The target was a bacterial ferredoxin.

Target sequence: MPTIIFHSPDGSSHKVDARVGASAMETAVKVGVPGIVAECGGALSCATCHVFVDSAWIAATGIADEFEDEMLDDAETPRTPTSRLSCQIRVTDDLDGLELTIAPEQ

Starting antibody Fv, with each chain numbered sequentially: VH: EVQLVESGGGLVQPGGSLRLSCAASGFTFRKFIIHWVRKAPGKGLEWVARIMTRRQRTRYADSVKGRFTISADTSKNTAYLQMNSLRAEDTAVYYCSRPNDFDPRYLEYWGQGTLVTVSS VL: DIQMTQSPSSLSASVGDRVTITCRASQDINIRLAWYQEKPGKAPKLLIYSASTLQSGVPSRFSGSRSGTDFTLTISSLQPEDFATYYCQQSGGLSMTFGQGTKVEIK

A model of the two together, with the target as the first chain:
Amino acid sequence: MPTIIFHSPDGSSHKVDARVGASAMETAVKVGVPGIVAECGGALSCATCHVFVDSAWIAATGIADEFEDEMLDDAETPRTPTSRLSCQIRVTDDLDGLELTIAPEQ
Amino acid sequence: EVQLVESGGGLVQPGGSLRLSCAASGFTFRKFIIHWVRKAPGKGLEWVARIMTRRQRTRYADSVKGRFTISADTSKNTAYLQMNSLRAEDTAVYYCSRPNDFDPRYLEYWGQGTLVTVSS
Amino acid sequence: DIQMTQSPSSLSASVGDRVTITCRASQDINIRLAWYQEKPGKAPKLLIYSASTLQSGVPSRFSGSRSGTDFTLTISSLQPEDFATYYCQQSGGLSMTFGQGTKVEIK
């Protein structure tokens, strides 16, 4: 099982086992990682699952498509070049050890 | 039950204006993007505009940019399409639509449509 | 804008026939394609989203597939209620565009 490391706004870190094919958002919500709201449930109709991808993982996670990119402009915490919506990051075996920092406001 | 009801269509002269309404019910309005799609007589479907109802963020097809404005009033669960500088080629049935629960780009729920006729 | 070339523009078929409709995107859109059914006087109905995912309540005789920028809608055994016009719709860019439509008529 791949693992994902979430860095929550309160300074805590959470190493969570993820199912291949689940989203990073689903992985965090399932175990109650603090800081992910996911108001729209992953339907890409909100920007409340905002994370920053660790620089070592940018290539492996890829970039936001044009639609996700547009939605990121609506995030409560202003986007950065490493911003993604975690509902759009699908877990694969290649993402074992993925590090994500949860945006402080959602 | 998800329902979308369009209204405000009618006959208008070229250069005129109309405002269409899309009354929504049966779902949490602010959770979804609302789209307008039109179908001209004898032609296919054309996407017109969308609005993220929570933040009022909008996007338009090139054919209507600068002439049409989409808006939403979350207190009334209603989206609007203000159409200005109307042209003959804007003649169509206008549908509002809500996406499926999984992705805002795939349009599961549609109203019955309202006819706009632009003719001198 | 991303152009969708849909073919054929029309076809005639009998109940029970296998029907295939294609769309080609002018650039890579990944799996960001939907198929809709339209009947006269009625709003379009979503059949397939994400190239191959069947929308809830749609009969399993409908299927979608992708090969690169070529997308196919298949009706495995045409039923009387399937005589309609079908549209593909891309969502790979900021604007959404539909194919020109394929009218499926009774033979």
């Amino acid at each position: 099982m791949p693992t994902i490391i979430f860095h929550s706004p309160d300074g805590s870190s959470h190493k969570v086992d993820a199912r291949v094919g689940a989203s990073a958002m689903e992985t965090a919500v399932k175990v109650g990682v603090p800081g992910i709201v996911a108001e729209c449930g992953g339907a890409l109709s909100c920007a409340t699952c905002h994370v920053f991808v660790d620089s070592a993982w940018i290539a492996a996670t890829g970039i936001a498509d044009e639609f996700e990119d547009e939605m990121l402009d609506d995030a409560e915490t202003p986007r950065t070049p490493t911003s993604r919506l975690s509902c759009q990051i699908r877990v694969t075996d290649d993402l074992d050890g993925l590090e994500l920092t949860i945006a402080p406001e959602q | 039950e998800v329902q979308l009801v369009e209204s405000g269509g009618g006959l208008v002269q070229p250069g005129g204006s109309l405002r269409l309404s899309c009354a929504a019910s049966g779902f949490t309005f602010r959770k979804f993007i609302i789209h307008w799609v039109r179908k001209a007589p004898g032609k296919g479907l054309e996407w017109v505009a969308r609005i993220m109802t929570r933040r009022q963020r909008t996007r338009y097809a090139d054919s209507v940019k600068g002439r049409f404005t989409i808006s939403a009033d979350t207190s009334k669960n209603t989206a609007y399409l203000q159409m200005n500088s109307l042209r003959a080629e804007d003649t169509a049935v206008y549908y509002c639509s809500r996406p499926n629960d999984f992705d805002p780009r795939y349009l599961e729920y549609w109203g019955q449509g309202t006819l706009v006729t632009v003719s001198s | 804008d991303i152009q969708m070339t849909q073919s054929p523009s029309s076809l005639s078929a009998s109940v029970g026939d296998r029907v295939t409709i294609t769309c080609r995107a002018s650039q890579d859109i990944n799996i960001r394609l939907a198929w809709y059914q339209e009947k006269p006087g009625k709003a379009p109905k979503l059949l397939i989203y994400s190239a191959s995912t069947l929308q809830s309540g749609v009969p399993s005789r409908f299927s979608g597939s992708r090969s690169g920028t070529d997308f196919t809608l298949t009706i495995s055994s045409l039923q009387p209620e399937d005589f309609a016009t079908y549209y593909c719709q891309q969502s790979g860019g900021l604007s959404m565009t539909f194919g020109q439509g394929t009218k499926v008529e009774i033979k």

All structures and binding outcomes here were computed, and none was checked by experiment.

## Trial 1: heavy-chain R30L

Put simply, heavy-chain R30L was predicted to leave the binder sticking about as tightly as before. In CDR-H1, R30 had formed a salt bridge with target E39, whereas leucine made no lasting contact. That charge pair apparently contributed little in the starting pose. The starting design remained the baseline.

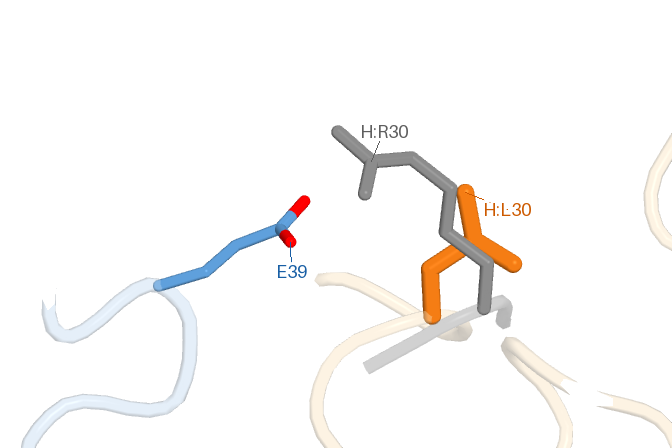
Heavy-chain R30L near target E39, with the old side chain in gray, the new one in orange and target residues in blue. Only one of the repeated predictions is pictured each time, with dashes for its possible hydrogen bonds; the description keeps to bonds found in a majority of the models.

## Trial 2: heavy-chain P104F

With heavy-chain P104F applied, predicted binding was reduced. The CDR-H3 proline had rested against target L44 and F67, and the phenylalanine variant could not be placed reliably. Proline offers a compact nonpolar surface and restrains the backbone, so a large aromatic ring may have spoiled either the fit or the loop shape. The edit was dropped.

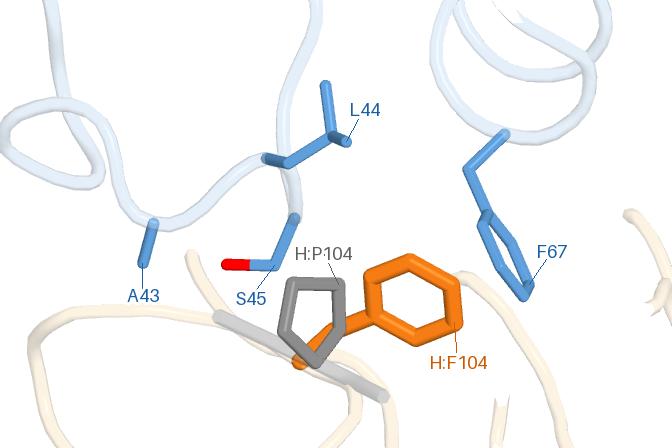
Heavy-chain P104F with target A43, L44, S45 and F67.

## Trial 3: heavy-chain R57I

For the heavy-chain R57I variant, computed affinity rose relative to the baseline. This CDR-H2 position traded a salt bridge with target D74 for packing against target E70, and the pose shifted. Heavy-chain I33 now met target M71, and heavy-chain M52 met target E70. Heavy-chain R54 left target E39 and hydrogen-bonded to the backbone of target D74, while light-chain R32 stopped packing against target D65.

Even glutamate has a nonpolar stretch that isoleucine can lie against, though the gain may have come from the wider rearrangement. This variant became the baseline.

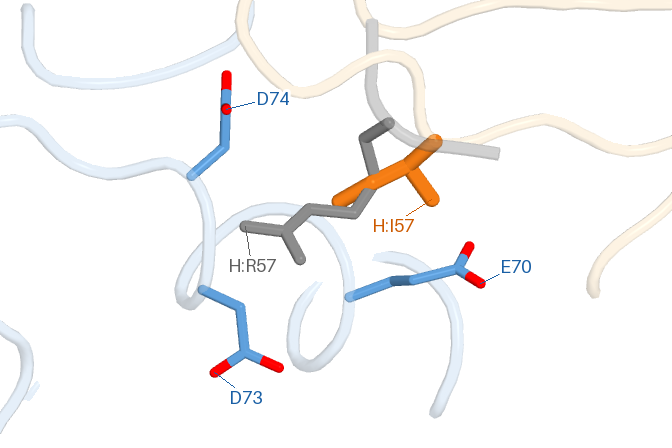
Heavy-chain R57I with target E70, D73 and D74.

## Trial 4: light-chain L94H

Put simply, light-chain L94H made the binder stick far less tightly in the prediction. The CDR-L3 leucine had packed against target E66, and with histidine no dependable binding mode emerged. A flat, polar ring probably could not reproduce leucine's fit against this target helix. L94 was retained.

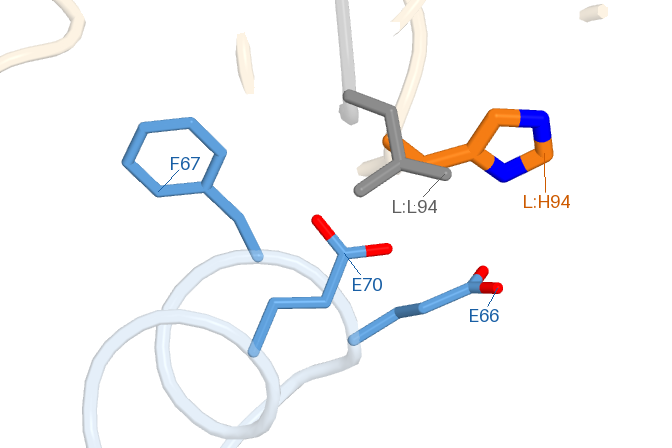
Light-chain L94H with target E66, F67 and E70.

## Trial 5: heavy-chain R105T

With heavy-chain R105T applied, modelled binding dropped sharply. From CDR-H3, R105 had formed a salt bridge with target D65, lain against target F67 and hydrogen-bonded to target Q88. The threonine variant's position on the target was uncertain. Short and uncharged, threonine presumably lacked the reach and chemistry to serve these partners together. The baseline stood.

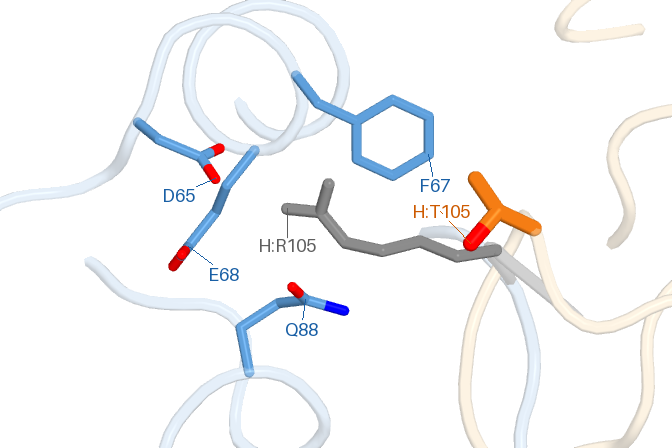
Heavy-chain R105T laid onto the earlier design's pose, with target D65, F67, E68 and Q88.

## Trial 6: heavy-chain R105Y

For the heavy-chain R105Y variant, predicted affinity fell far below the baseline. Again no trustworthy complex was obtained. Tyrosine could in principle pack on target F67 and donate a hydrogen bond, but it could not replace the salt bridge to target D65. Alongside threonine, this suggested a need for arginine's positive charge and flexible reach. R105 stayed.

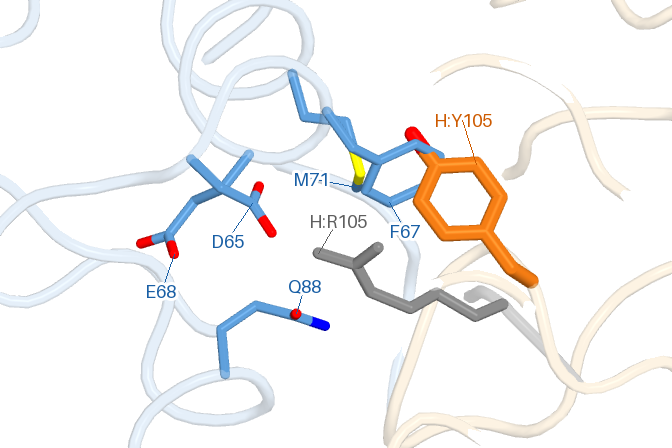
Heavy-chain R105Y laid onto the earlier design's pose, with target D65, F67, E68, M71 and Q88.

## Trial 7: heavy-chain R54D

Put simply, heavy-chain R54D was expected to loosen the binder's hold greatly. In the baseline, this CDR-H2 arginine packed against and formed salt bridges with target D74 and E76, and also hydrogen-bonded to the D74 backbone. The aspartate variant had no well-defined placement. A short, negative side chain probably both lost those contacts and repelled the acidic patch. The edit was discarded.

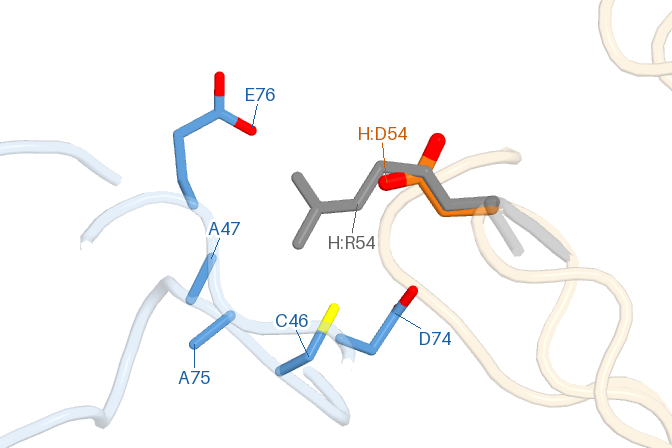
Heavy-chain R54D laid onto the earlier design's pose, with target C46, A47, D74, A75 and E76.

## Trial 8: heavy-chain M52G

With heavy-chain M52G applied, predicted binding was enhanced. The CDR-H2 methionine had packed against target E70 and M71, while glycine only grazed target D74. Nearby, heavy-chain R54 gained packing on target A75 and now hydrogen-bonded to target D74 through its own backbone, replacing its bond to the target's backbone. Heavy-chain F32 moved from target A43 to A47, and heavy-chain K31 lost a backbone hydrogen bond to target S45.

Removing the side chain may have given the loops room or flexibility to settle more favorably. M52G joined R57I in the baseline.

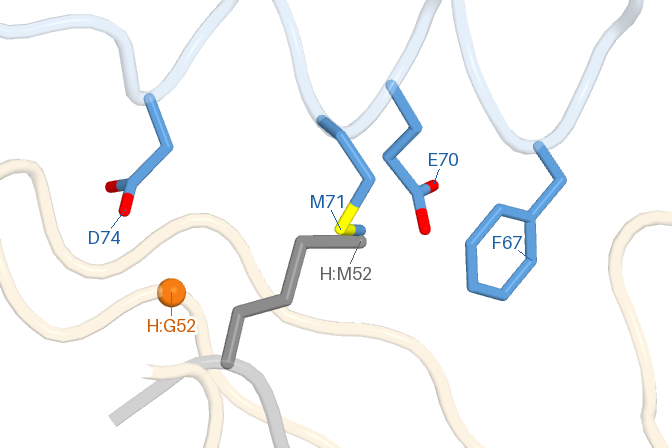
Heavy-chain M52G with target F67, E70, M71 and D74.

## Trial 9: heavy-chain F102G

For the heavy-chain F102G variant, computed affinity fell steeply. F102 had only brushed target M25 and C87, yet the glycine variant could not be docked with confidence. Such faint contacts did not explain the loss; the ring may have supported CDR-H3, or glycine may have made the loop too mobile. F102 was kept.

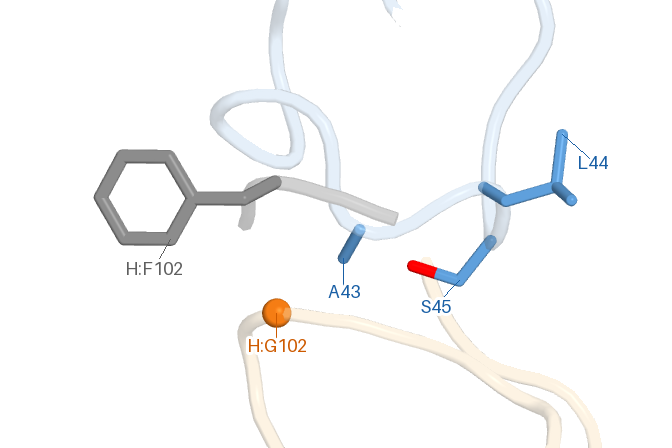
Heavy-chain F102G with target A43, L44 and S45.

## Trial 10: heavy-chain I33L/light-chain L94I

Put simply, heavy-chain I33L/light-chain L94I was predicted to make the binder stick much less tightly. Both positions kept their partners: target M71 for heavy-chain 33, and target E66 and E70 for light-chain 94. Elsewhere, heavy-chain F32 lost target A47, and heavy-chain R54 lost both its packing on target A75 and its backbone hydrogen bond to target D74. Heavy-chain K31 regained its backbone bond to target S45, and heavy-chain P104 packed on target L44.

These changes partly reversed those seen with M52G, suggesting that altered branching nudged the binder toward a less favorable seating. Neither edit could be blamed individually, and neither was carried forward.

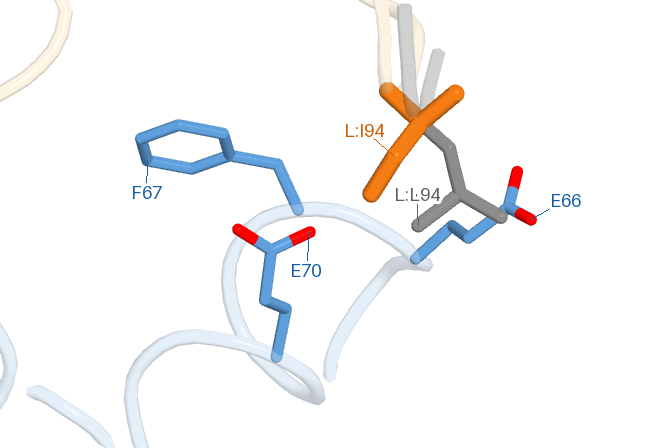
Light-chain L94I with target E66, F67 and E70.

## Trial 11: heavy-chain R30Y/P104V

With heavy-chain R30Y/P104V applied, expected binding was greatly reduced. R30 had by now formed a salt bridge with target E76, and P104 packed against target F67. No reliable pose was found for the variant. Losing the charge, losing proline's backbone restraint, or both could have been responsible. The baseline was unchanged.

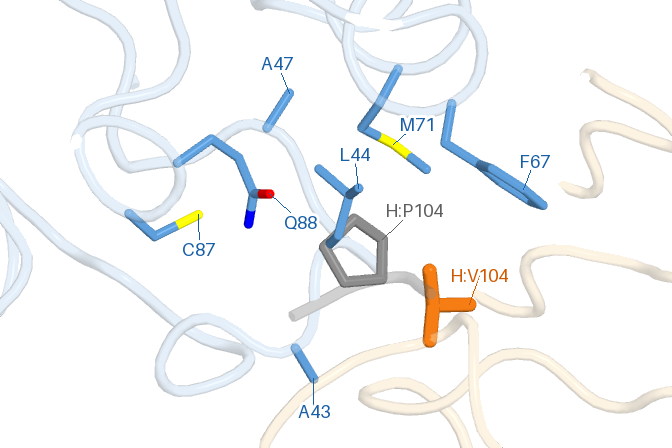
Heavy-chain P104V with target A43, L44, A47, F67, M71, C87 and Q88.

## Trial 12: heavy-chain R30W

For the heavy-chain R30W variant, modelled affinity fell a long way. Tryptophan could not keep the salt bridge to target E76, and the binding mode became uncertain. Leucine had been tolerated here in the starting pose, when arginine's partner was target E39. Either the newer salt bridge mattered more, or bulky aromatic rings fitted poorly at this position. R30 was retained.

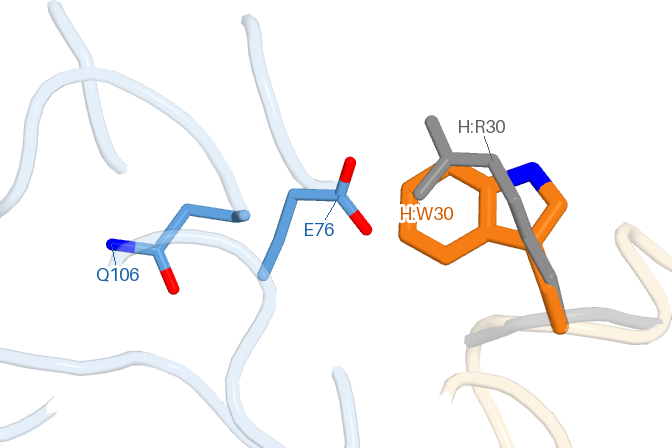
Heavy-chain R30W laid onto the earlier design's pose, with target E76 and Q106.

## Trial 13: heavy-chain K31H/I33W

Put simply, heavy-chain K31H/I33W was predicted to make the binder stick more tightly. In CDR-H1, K31 had lightly touched target C40, G41, T48 and Q106, and histidine kept similarly faint contacts, without T48. I33 had packed on target M71, whereas tryptophan spread across target E70, M71 and D74. Heavy-chain P104 also gained target M71 and light-chain M96 gained target F67, while heavy-chain I57 left target E70.

The broad indole ring plausibly covered more of the target helix, perhaps using room left by M52G. The edits were not tested separately, however, so the gain belonged to the pair. Both entered the baseline.

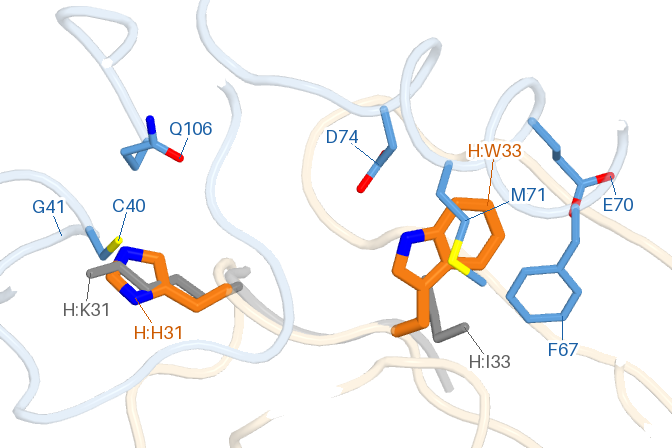
Heavy-chain K31H/I33W with target C40, G41, F67, E70, M71, D74 and Q106.

## Trial 14: heavy-chain R54A/light-chain G93S

With heavy-chain R54A/light-chain G93S applied, computed binding weakened drastically. R54 had packed along target D74, A75 and E76, hydrogen-bonding to D74 through its own backbone and also bonding to the backbone of target Q106. G93, in CDR-L3, had only skimmed target E66 and F67. The variant yielded no convincing complex. Shortening the arginine was a likely cause, consistent with R54D, but an effect of serine could not be excluded. Both edits were dropped.

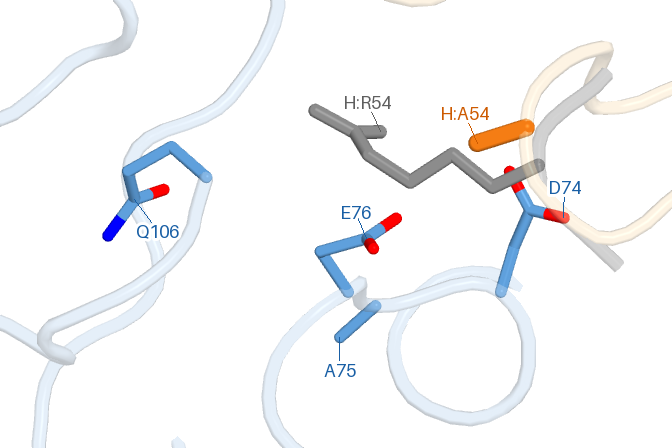
Heavy-chain R54A laid onto the earlier design's pose, with target D74, A75, E76 and Q106.

## Trial 15: heavy-chain F32I

For the heavy-chain F32I variant, predicted affinity fell relative to the baseline. The CDR-H1 phenylalanine had packed against target C46, while isoleucine made only glancing contact with target S45. Heavy-chain R30 lost its salt bridge to target E76, and heavy-chain R54 lost its contacts with target A75 and the Q106 backbone. The aromatic ring seemed both to reach the target loop and to help position its neighbors. F32 stayed.

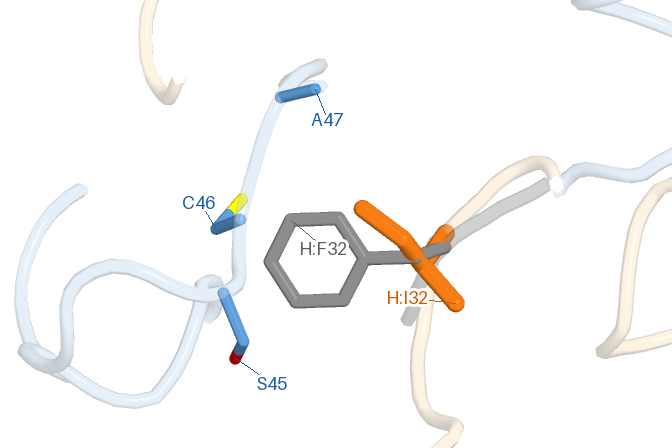
Heavy-chain F32I with target S45, C46 and A47.

## Trial 16: light-chain I31G

Put simply, light-chain I31G left the predicted hold on the target about the same. This CDR-L1 isoleucine had just grazed target R90, and glycine made no persistent contact. The side chain appeared peripheral to the interface. The baseline was kept.

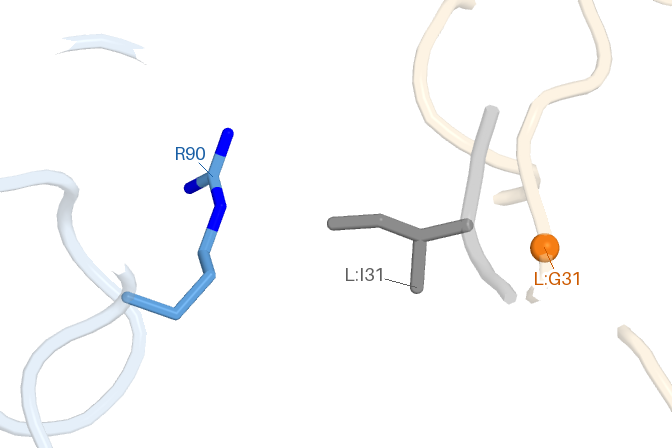
Light-chain I31G near target R90.

## What the predictions favored

The best design carried heavy-chain K31H/I33W/M52G/R57I and the original light chain. Its interface was modelled with confidence, and it was predicted to bind far better than the start.

Final sequence: VH: EVQLVESGGGLVQPGGSLRLSCAASGFTFRHFWIHWVRKAPGKGLEWVARIGTRRQITRYADSVKGRFTISADTSKNTAYLQMNSLRAEDTAVYYCSRPNDFDPRYLEYWGQGTLVTVSS VL: DIQMTQSPSSLSASVGDRVTITCRASQDINIRLAWYQEKPGKAPKLLIYSASTLQSGVPSRFSGSRSGTDFTLTISSLQPEDFATYYCQQSGGLSMTFGQGTKVEIK

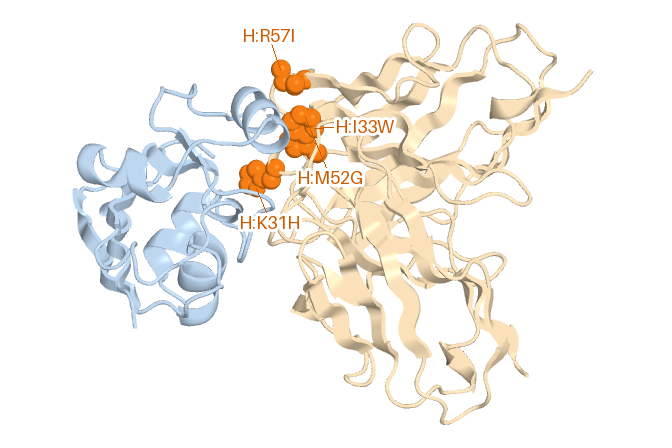
The whole final complex, with the target in pale blue, the binder in pale orange and side chains that differ from the start as orange spheres.

The predictions favored nonpolar cover over target F67 and M71, surrounded by arginines facing the acidic surface. Heavy-chain W33 and P104 covered target M71, while heavy-chain R50 and R105 and light-chain M96 lay against target F67. Heavy-chain R105 and light-chain R32 paired with target D65, heavy-chain R50 and R59 with target E70, and heavy-chain R30 with target E76. Heavy-chain R54 and R55 lined target D74 to E76, and heavy-chain D103 supplied a negative partner for target R90. Of these arginines, substitutions gave the clearest support to heavy-chain R105 and R54.

Shape mattered alongside charge. The preferred heavy chain had an aromatic ring at 32 against target C46, tryptophan at 33 together with histidine at 31, glycine at 52, isoleucine at 57 against target D73 and D74, phenylalanine at 102 and proline at 104. Light-chain 94 fared best as leucine against target E66 and E70, while light-chain 31 tolerated losing its side chain.

The predictions argued against an acid at heavy-chain 54, neutral replacements at 105, bulky rings at 30 or 104, and glycine at 102, as well as histidine at light-chain 94. They did not reward every salt bridge or large side chain: heavy-chain R57 and M52 both contacted the target, yet replacing each improved predicted binding as the surrounding contacts rearranged.